A helical minibinder against a PemK/MazF family toxin

The surface this binder covers is largely the helical C-terminal stretch of a type II toxin-antitoxin PemK/MazF family toxin from Bacillaceae. Hydrophobic side chains run along it between glutamates and lysines, with loops close to one end. The binder is a two-helix protein of 89 residues.

Target sequence: MSHLEFRQGDIIWFNFPEEDPKPQYTIRGLHPALLLHDYTLPNQTVVLAPLTSLYDKDGNKKELKSYHLPLYKKDYPSLSNDSYVKLDQIMTFSRNKIGSYICSLNEVDKASLHIKLIESLQMQDTIKEIVFKQIEKTVQELIEKYVEDVITKEL

Starting binder: GKKKKKKKKKKKKIKKKIKKKLKKWLRTKYFKLIDDLEKKYDKIMSSDMDSPTKKEALEEAFDTFEKKMQKEFKEAEKKAKELVKEELD

Computed backbone of the complex, before any changes:
């Protein structure tokens, strides 16, 4: 079934362009990639991060950063090998480079994607402060009422 | 009158001081609990558990965090009363 609608957490084949300069850490050519947002037609661009093997050429397990998202073949049989998502290589490209659908993240890994994406973009402290401000707001009127009531009775 | 203005000014000063102390106290409790949750998350995700078991453990960790935060909200009222008493003594 040709489905032109994708969701955050879908893993697809993607043909990364080769026109980029030879940067040391940039993926080129056909690779599995994780879609980082919901996408529906007629949008022209996609935002994604590439997958790569957990093991190097010599078979040694790579040392991952805390913001890398490991994906194991036992959970995702459609992957060729144990992999991780390079969430430090977030890129925007034309939708016309999208290839075949591979699989989708389960609920646990999708939640982990959100946490690791926040970390990769160095937003953890900001998010914690935003949540605290919402918590503070929720409690503020109740606390102010209690303080006012007690002070009024004592003064 | 002069008596009413002095009492209103004293009341305002006490409220401001207590609000500042309560905010600092609540902030400390929240960041301790979020740090504990992050440590639980890291331990669960680094484990050998399968995905369904990890999901259950994560849900339990979040439920525990929510219950502890609710407890701290209830303690905030008690803390407010304690701080008012200290300021009036």

Every structure and binding outcome here is a computed prediction, not a measurement. Each round alters the incumbent, the best design so far. The changed residues belong to the binder, and the partners they touch belong to the target.

Round 1 makes Arg27→Phe and Phe31→Trp in the first helix. Arg27 forms a salt bridge with Glu129 and rests on Phe132, while Phe31 lies against Lys128. The pair leaves the predicted hold on the target looser than the incumbent's, and no reliable pose emerges. The lost charge pair or the bulkier ring could be responsible.

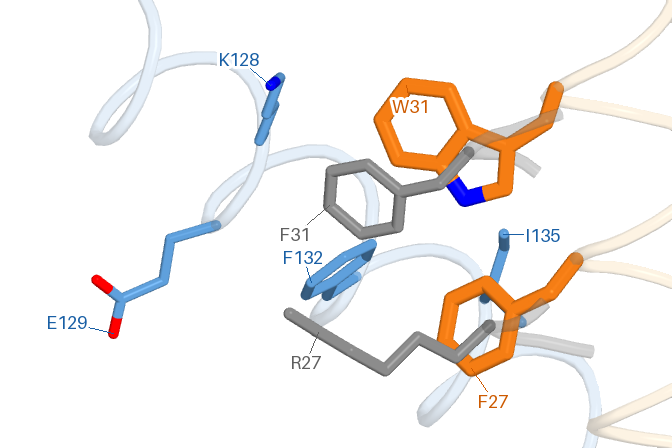
Arg27→Phe and Phe31→Trp near target Lys128, Glu129 and Phe132, with old side chains gray, new ones orange and target residues blue. These views use one predicted model apiece and draw its polar contacts as dashes; the description keeps to bonds found in a majority of the models.

Round 2 makes Lys11→Tyr. This first-helix lysine pairs with Glu148, hydrogen-bonds to Thr152 and leans on Ile151. Swapped into the incumbent, the change does little to predicted binding. Tyrosine lies against Ile151 and Leu155, while binder Lys7 loses a hydrogen bond and binder Ile14 a packing contact. New hydrophobic contact may offset the losses.

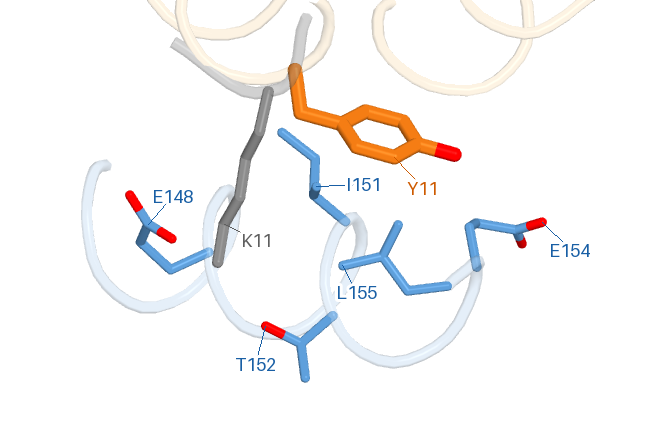
Lys11→Tyr beside target Glu148, Ile151 and Leu155.

Round 3 makes Lys11→Leu, again replacing the partner of Glu148, Ile151 and Thr152. The computed verdict is essentially unchanged binding. Leucine keeps only the contact with Ile151, suggesting that the lysine's polar bonds add little, as is common where water competes for them.

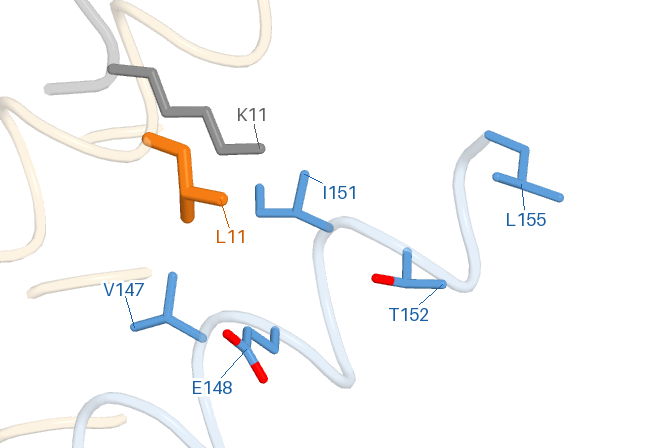
Lys11→Leu beside target Glu148, Ile151 and Thr152.

Round 4 combines Lys11→Ser with Ser51→Thr, in the second helix, where the serine hydrogen-bonds to Asn106. The binder bearing both performs much like the incumbent in the prediction. Ser11 has no lasting partner, Thr51 only grazes Val108, and the pose shifts, costing contacts at binder Lys7, Ile14 and Lys23. Even Lys11's packing seems dispensable, and the starting design remains the incumbent.

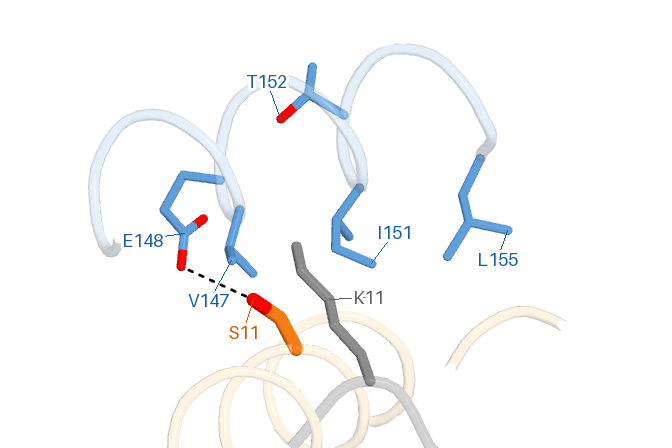
Lys11→Ser near target Glu148, Ile151 and Thr152.

Round 5 makes Arg27→Ile alone, replacing the side chain that meets Glu129 and Phe132. The upshot is that predicted binding deteriorates, and the binder cannot be placed with confidence. Arginine offers both a long aliphatic stem for the ring and a positive tip for the glutamate, a combination that short, neutral isoleucine probably cannot replace.

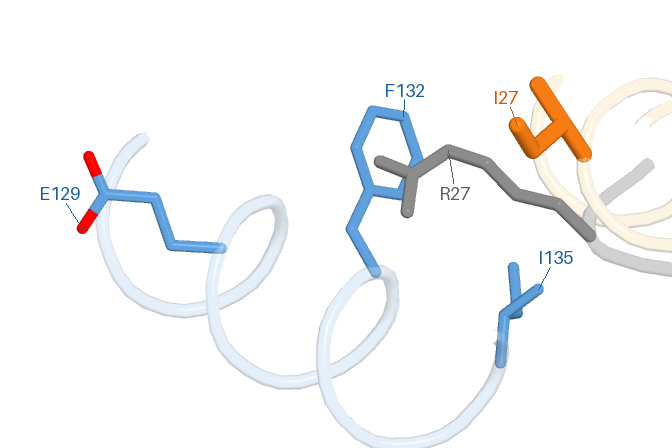
Arg27→Ile beside target Glu129 and Phe132.

Round 6 makes Met45→Ser at the end of the first helix and Asp48→Glu in the connecting loop. Met45 rests on Val108, and Asp48 brushes Lys74. Introducing the pair increases predicted affinity, and this design becomes the incumbent. Ser45 lightly touches Ser112 and Lys116, while Glu48 lies against Tyr72 and makes a backbone hydrogen bond with Lys74. Elsewhere, binder Asp35 gains a salt bridge with Lys128, though binder Tyr41 loses its bond to Ser112. Glutamate's longer reach may help, but neither change is tested alone.

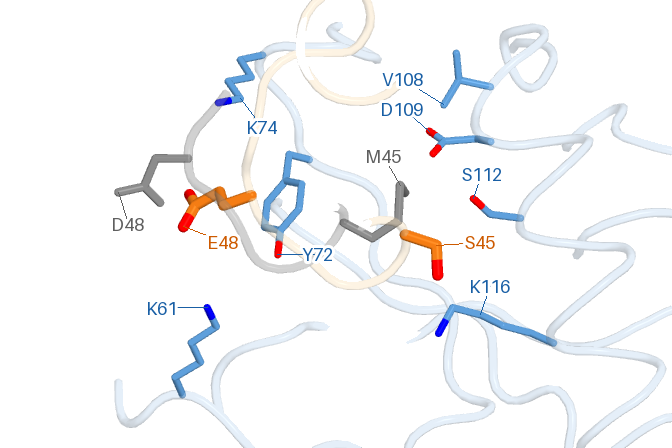
Met45→Ser and Asp48→Glu among target Tyr72, Lys74, Val108, Ser112 and Lys116.

Round 7 makes Tyr30→Gln, midway along the first helix. The tyrosine nestles against Val131, Phe132 and Ile135 and hydrogen-bonds to the backbone of Lys128. The change leaves the modelled hold far looser, with no dependable pose. Glutamine can donate a hydrogen bond but presumably cannot cover this hydrophobic patch as a ring does.

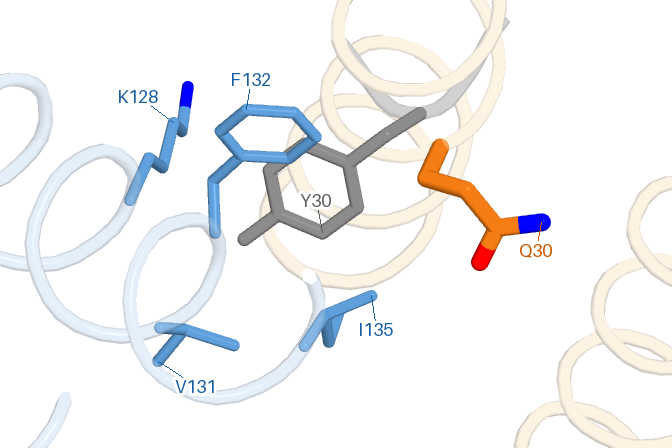
Tyr30→Gln, laid onto the earlier design's pose, with target Lys128, Val131, Phe132 and Ile135.

Round 8 makes Tyr30→Leu at the same patch. Swapped into the incumbent, it severely impairs predicted binding, and the placement is again uncertain. Hydrophobicity alone appears insufficient, since the site seems to call for tyrosine's reach, flat ring and hydroxyl in some combination.

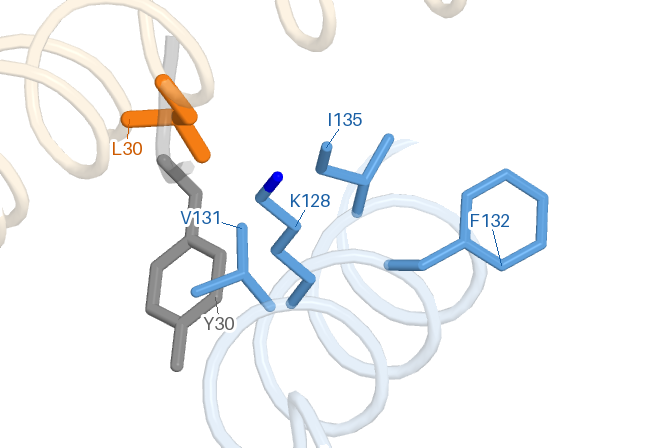
Tyr30→Leu with target Lys128, Val131, Phe132 and Ile135.

Round 9 makes Lys23→Val, Leu26→Gln, Glu38→Asp and Glu48→Gln. Lys23 pairs with Glu136, Leu26 skims Phe132, Val139 and Ile143, Glu38 pairs with Lys128, and Glu48 meets Tyr72 and Lys74. The computed verdict is much weaker binding, without a credible pose. A polar group facing hydrophobic residues and a shortened acid are plausible liabilities, but the blame cannot be apportioned.

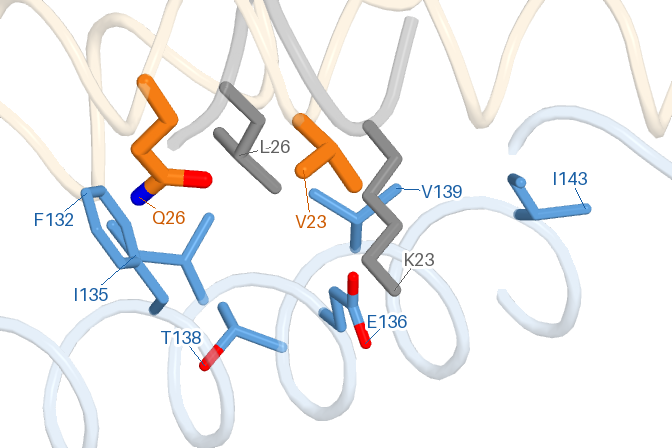
Lys23→Val and Leu26→Gln facing target Phe132, Glu136, Val139 and Ile143.

Round 10 makes Arg27→Asn and Asp35→Gln, whose original side chains form salt bridges with Glu129 and Lys128 respectively. The binder bearing them falls far short of the incumbent in the prediction and finds no convincing position. Neutral amides cannot form these charge pairs, and round 5 suggests that losing the arginine is already costly.

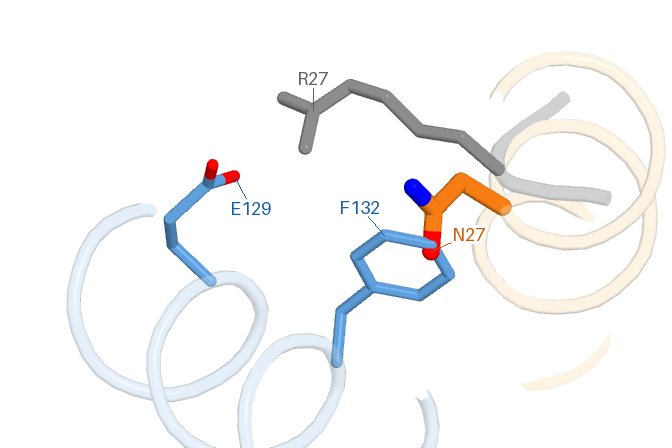
Arg27→Asn, laid onto the earlier design's pose, beside target Glu129 and Phe132.

Round 11 makes Tyr30→Pro and Lys85→Leu. Tyr30 covers the patch around Phe132, whereas Lys85, in the second helix, has no regular partner. The upshot is a steep decline in predicted binding, with the pose unresolved. Proline is the likelier cause, as it removes the ring and tends to disrupt helices.

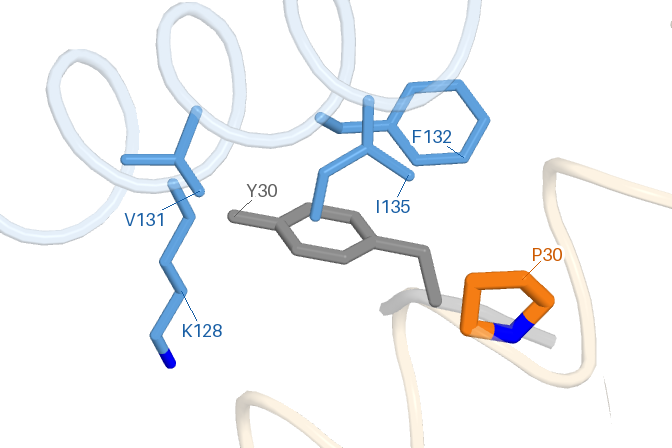
Tyr30→Pro with target Lys128, Val131, Phe132 and Ile135.

Round 12 makes Ile34→Trp and Lys54→Leu. Ile34, in the first helix, lies against Lys128, while Lys54, in the second, touches Val108 and pairs with Asp109. Introducing them greatly decreases predicted affinity, and no trustworthy pose remains. Tryptophan may crowd the site around Lys128, or the lost salt bridge may matter.

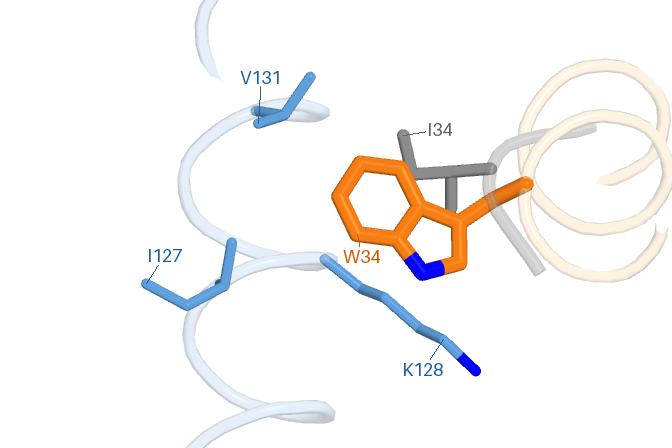
Ile34→Trp near target Ile127, Lys128 and Val131.

Round 13 makes Leu26→Val, Ser46→Thr, Glu48→Asn and Ala80→Phe. Leu26 skims the surface around Phe132, Ser46 hydrogen-bonds to Lys116, Glu48 meets Tyr72 and Lys74, and Ala80, in the second helix, brushes Val147 and Val150. Together they leave the modelled hold far looser and the binder's position in doubt. With no new contacts to read, the cause stays open, and the round 6 design stands.

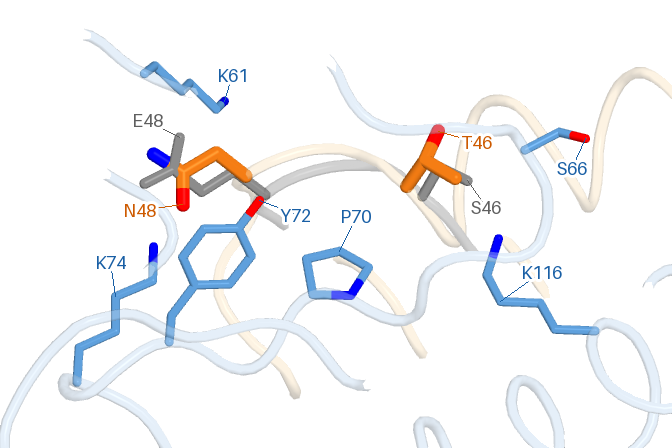
Ser46→Thr and Glu48→Asn near target Tyr72, Lys74 and Lys116.

Round 14 makes Ala80→Ile alone, replacing the methyl group that just reaches Val147 and Val150. Swapped into the incumbent, it boosts predicted binding and is carried forward. Isoleucine settles against Ile143 and Tyr146, and binder Lys15 and Ile18 also reach Ile143, although some contact with Ile151 and Leu155 is lost. The larger side chain probably fills hydrophobic space that alanine leaves empty.

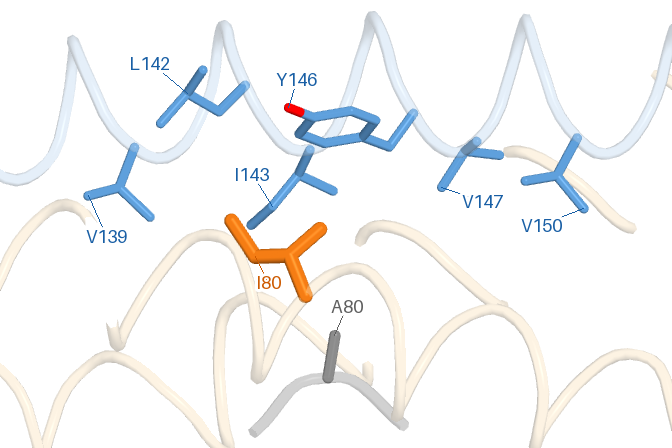
Ala80→Ile among target Ile143, Tyr146, Val147 and Val150.

Round 15 makes Lys23→Ile, Ser46→Leu, Lys81→Val and Leu88→Met. Lys23 pairs with Glu136, Ser46 bonds to Lys116, Lys81 leans on Tyr146, and Leu88 grazes Val150 and Ile151. The computed verdict is improved binding, and all four join the incumbent. Ile23 rests on Phe132 and Glu136, Leu46 reaches Leu64 and Pro70, Val81 brushes Val150, and Met88 meets Ile151, Glu154 and Leu155. Broader nonpolar contact seems to outweigh the lost polar bonds, though no single change can claim the gain.

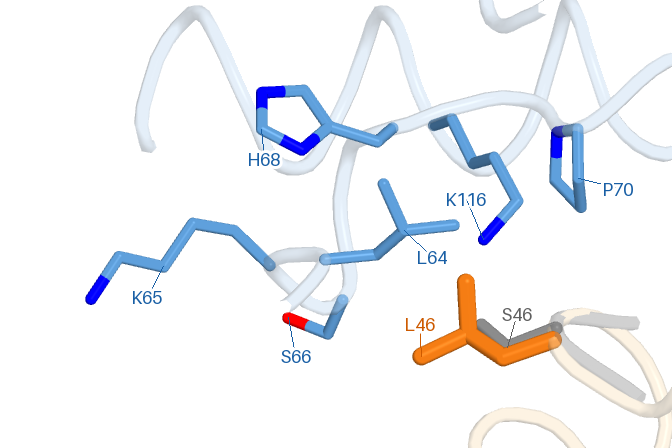
Ser46→Leu near target Leu64, Pro70 and Lys116.

Round 16 makes Phe73→Ile and Glu77→Arg in the second helix. Phe73 rests on Ile135, and Glu77 has only slight contact with Tyr146. The binder bearing both is predicted to outperform the incumbent and replaces it. Ile73 sits against Val139, Arg77 lies on Tyr146, and binder Tyr30 adds packing against Lys128. Arginine often associates with aromatic rings and may suit this acidic helix, but its share of the gain is unknown.

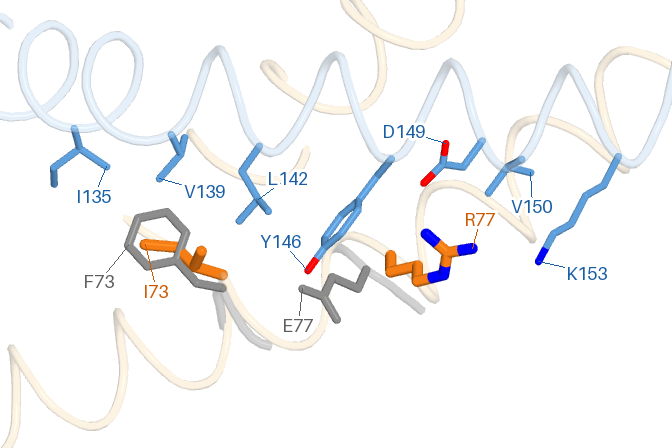
Phe73→Ile and Glu77→Arg facing target Ile135, Val139 and Tyr146.

Round 17 makes Arg27→Asp, Tyr30→Leu, Asp35→Ser and Arg77→Lys. The old residues supply, respectively, the Glu129 salt bridge, the cover over the Phe132 patch, a salt bridge with Lys128 and packing on Tyr146. The upshot is that predicted binding deteriorates sharply. Asp27 still touches Phe132 but sits near the like charge of Glu136. Leu30 keeps Phe132 and Ile135 while losing Val131 and Lys128, Ser35 has no stable partner, and Lys77 stays on Tyr146. The losses at 27 and 30 are the likeliest causes, given the earlier single changes there.

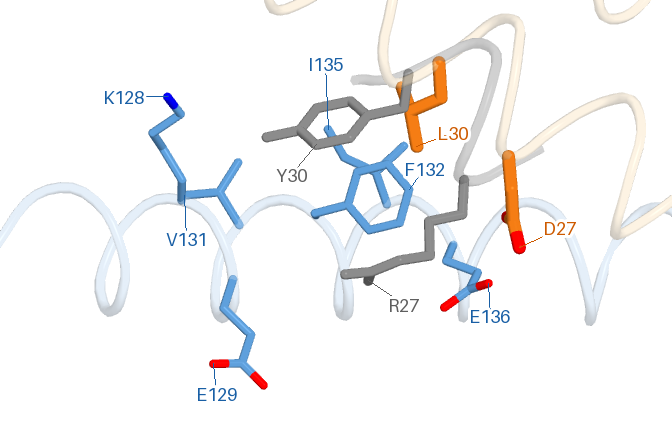
Tyr30→Leu and Arg27→Asp among target Lys128, Glu129, Phe132, Ile135 and Glu136.

The best design overall is that of round 16, which carries the changes from rounds 6, 14, 15 and 16. It is predicted to bind far better than the starting design, and its interface is modelled with confidence.

Final binder: GKKKKKKKKKKKKIKKKIKKKLIKWLRTKYFKLIDDLEKKYDKISLSEMDSPTKKEALEEAFDTFEKKMQKEIKEARKKIVELVKEEMD

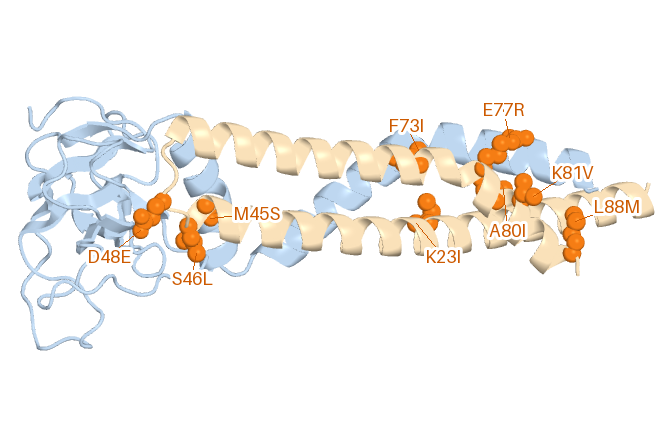
The final complex, with the target pale blue, the binder pale orange and side chains that differ from the start as orange spheres.

The predictions favor a binder anchored on the target's Lys128 to Ile135 stretch. They call for tyrosine at binder position 30, covering the hydrophobic patch and bonding to the backbone, and for a long, positive arginine at 27, spanning Glu129 and Phe132. The acids at 35 and 38 complement target Lys128, though neither is tested alone. Farther along, isoleucine at 80 suits the surface around target Tyr146.

With support only from combined changes, the predictions also favor hydrophobic side chains at binder positions 23, 46, 73, 81 and 88, serine at 45, glutamate at 48 and arginine at 77. Position 11 tolerates varied chemistry. What they disfavor most clearly is replacing Tyr30 with a smaller, nonaromatic residue or giving up Arg27. Added bulk at 31 or 34 and a smaller or polar residue at 26 also warrant caution, though each appears only alongside other changes.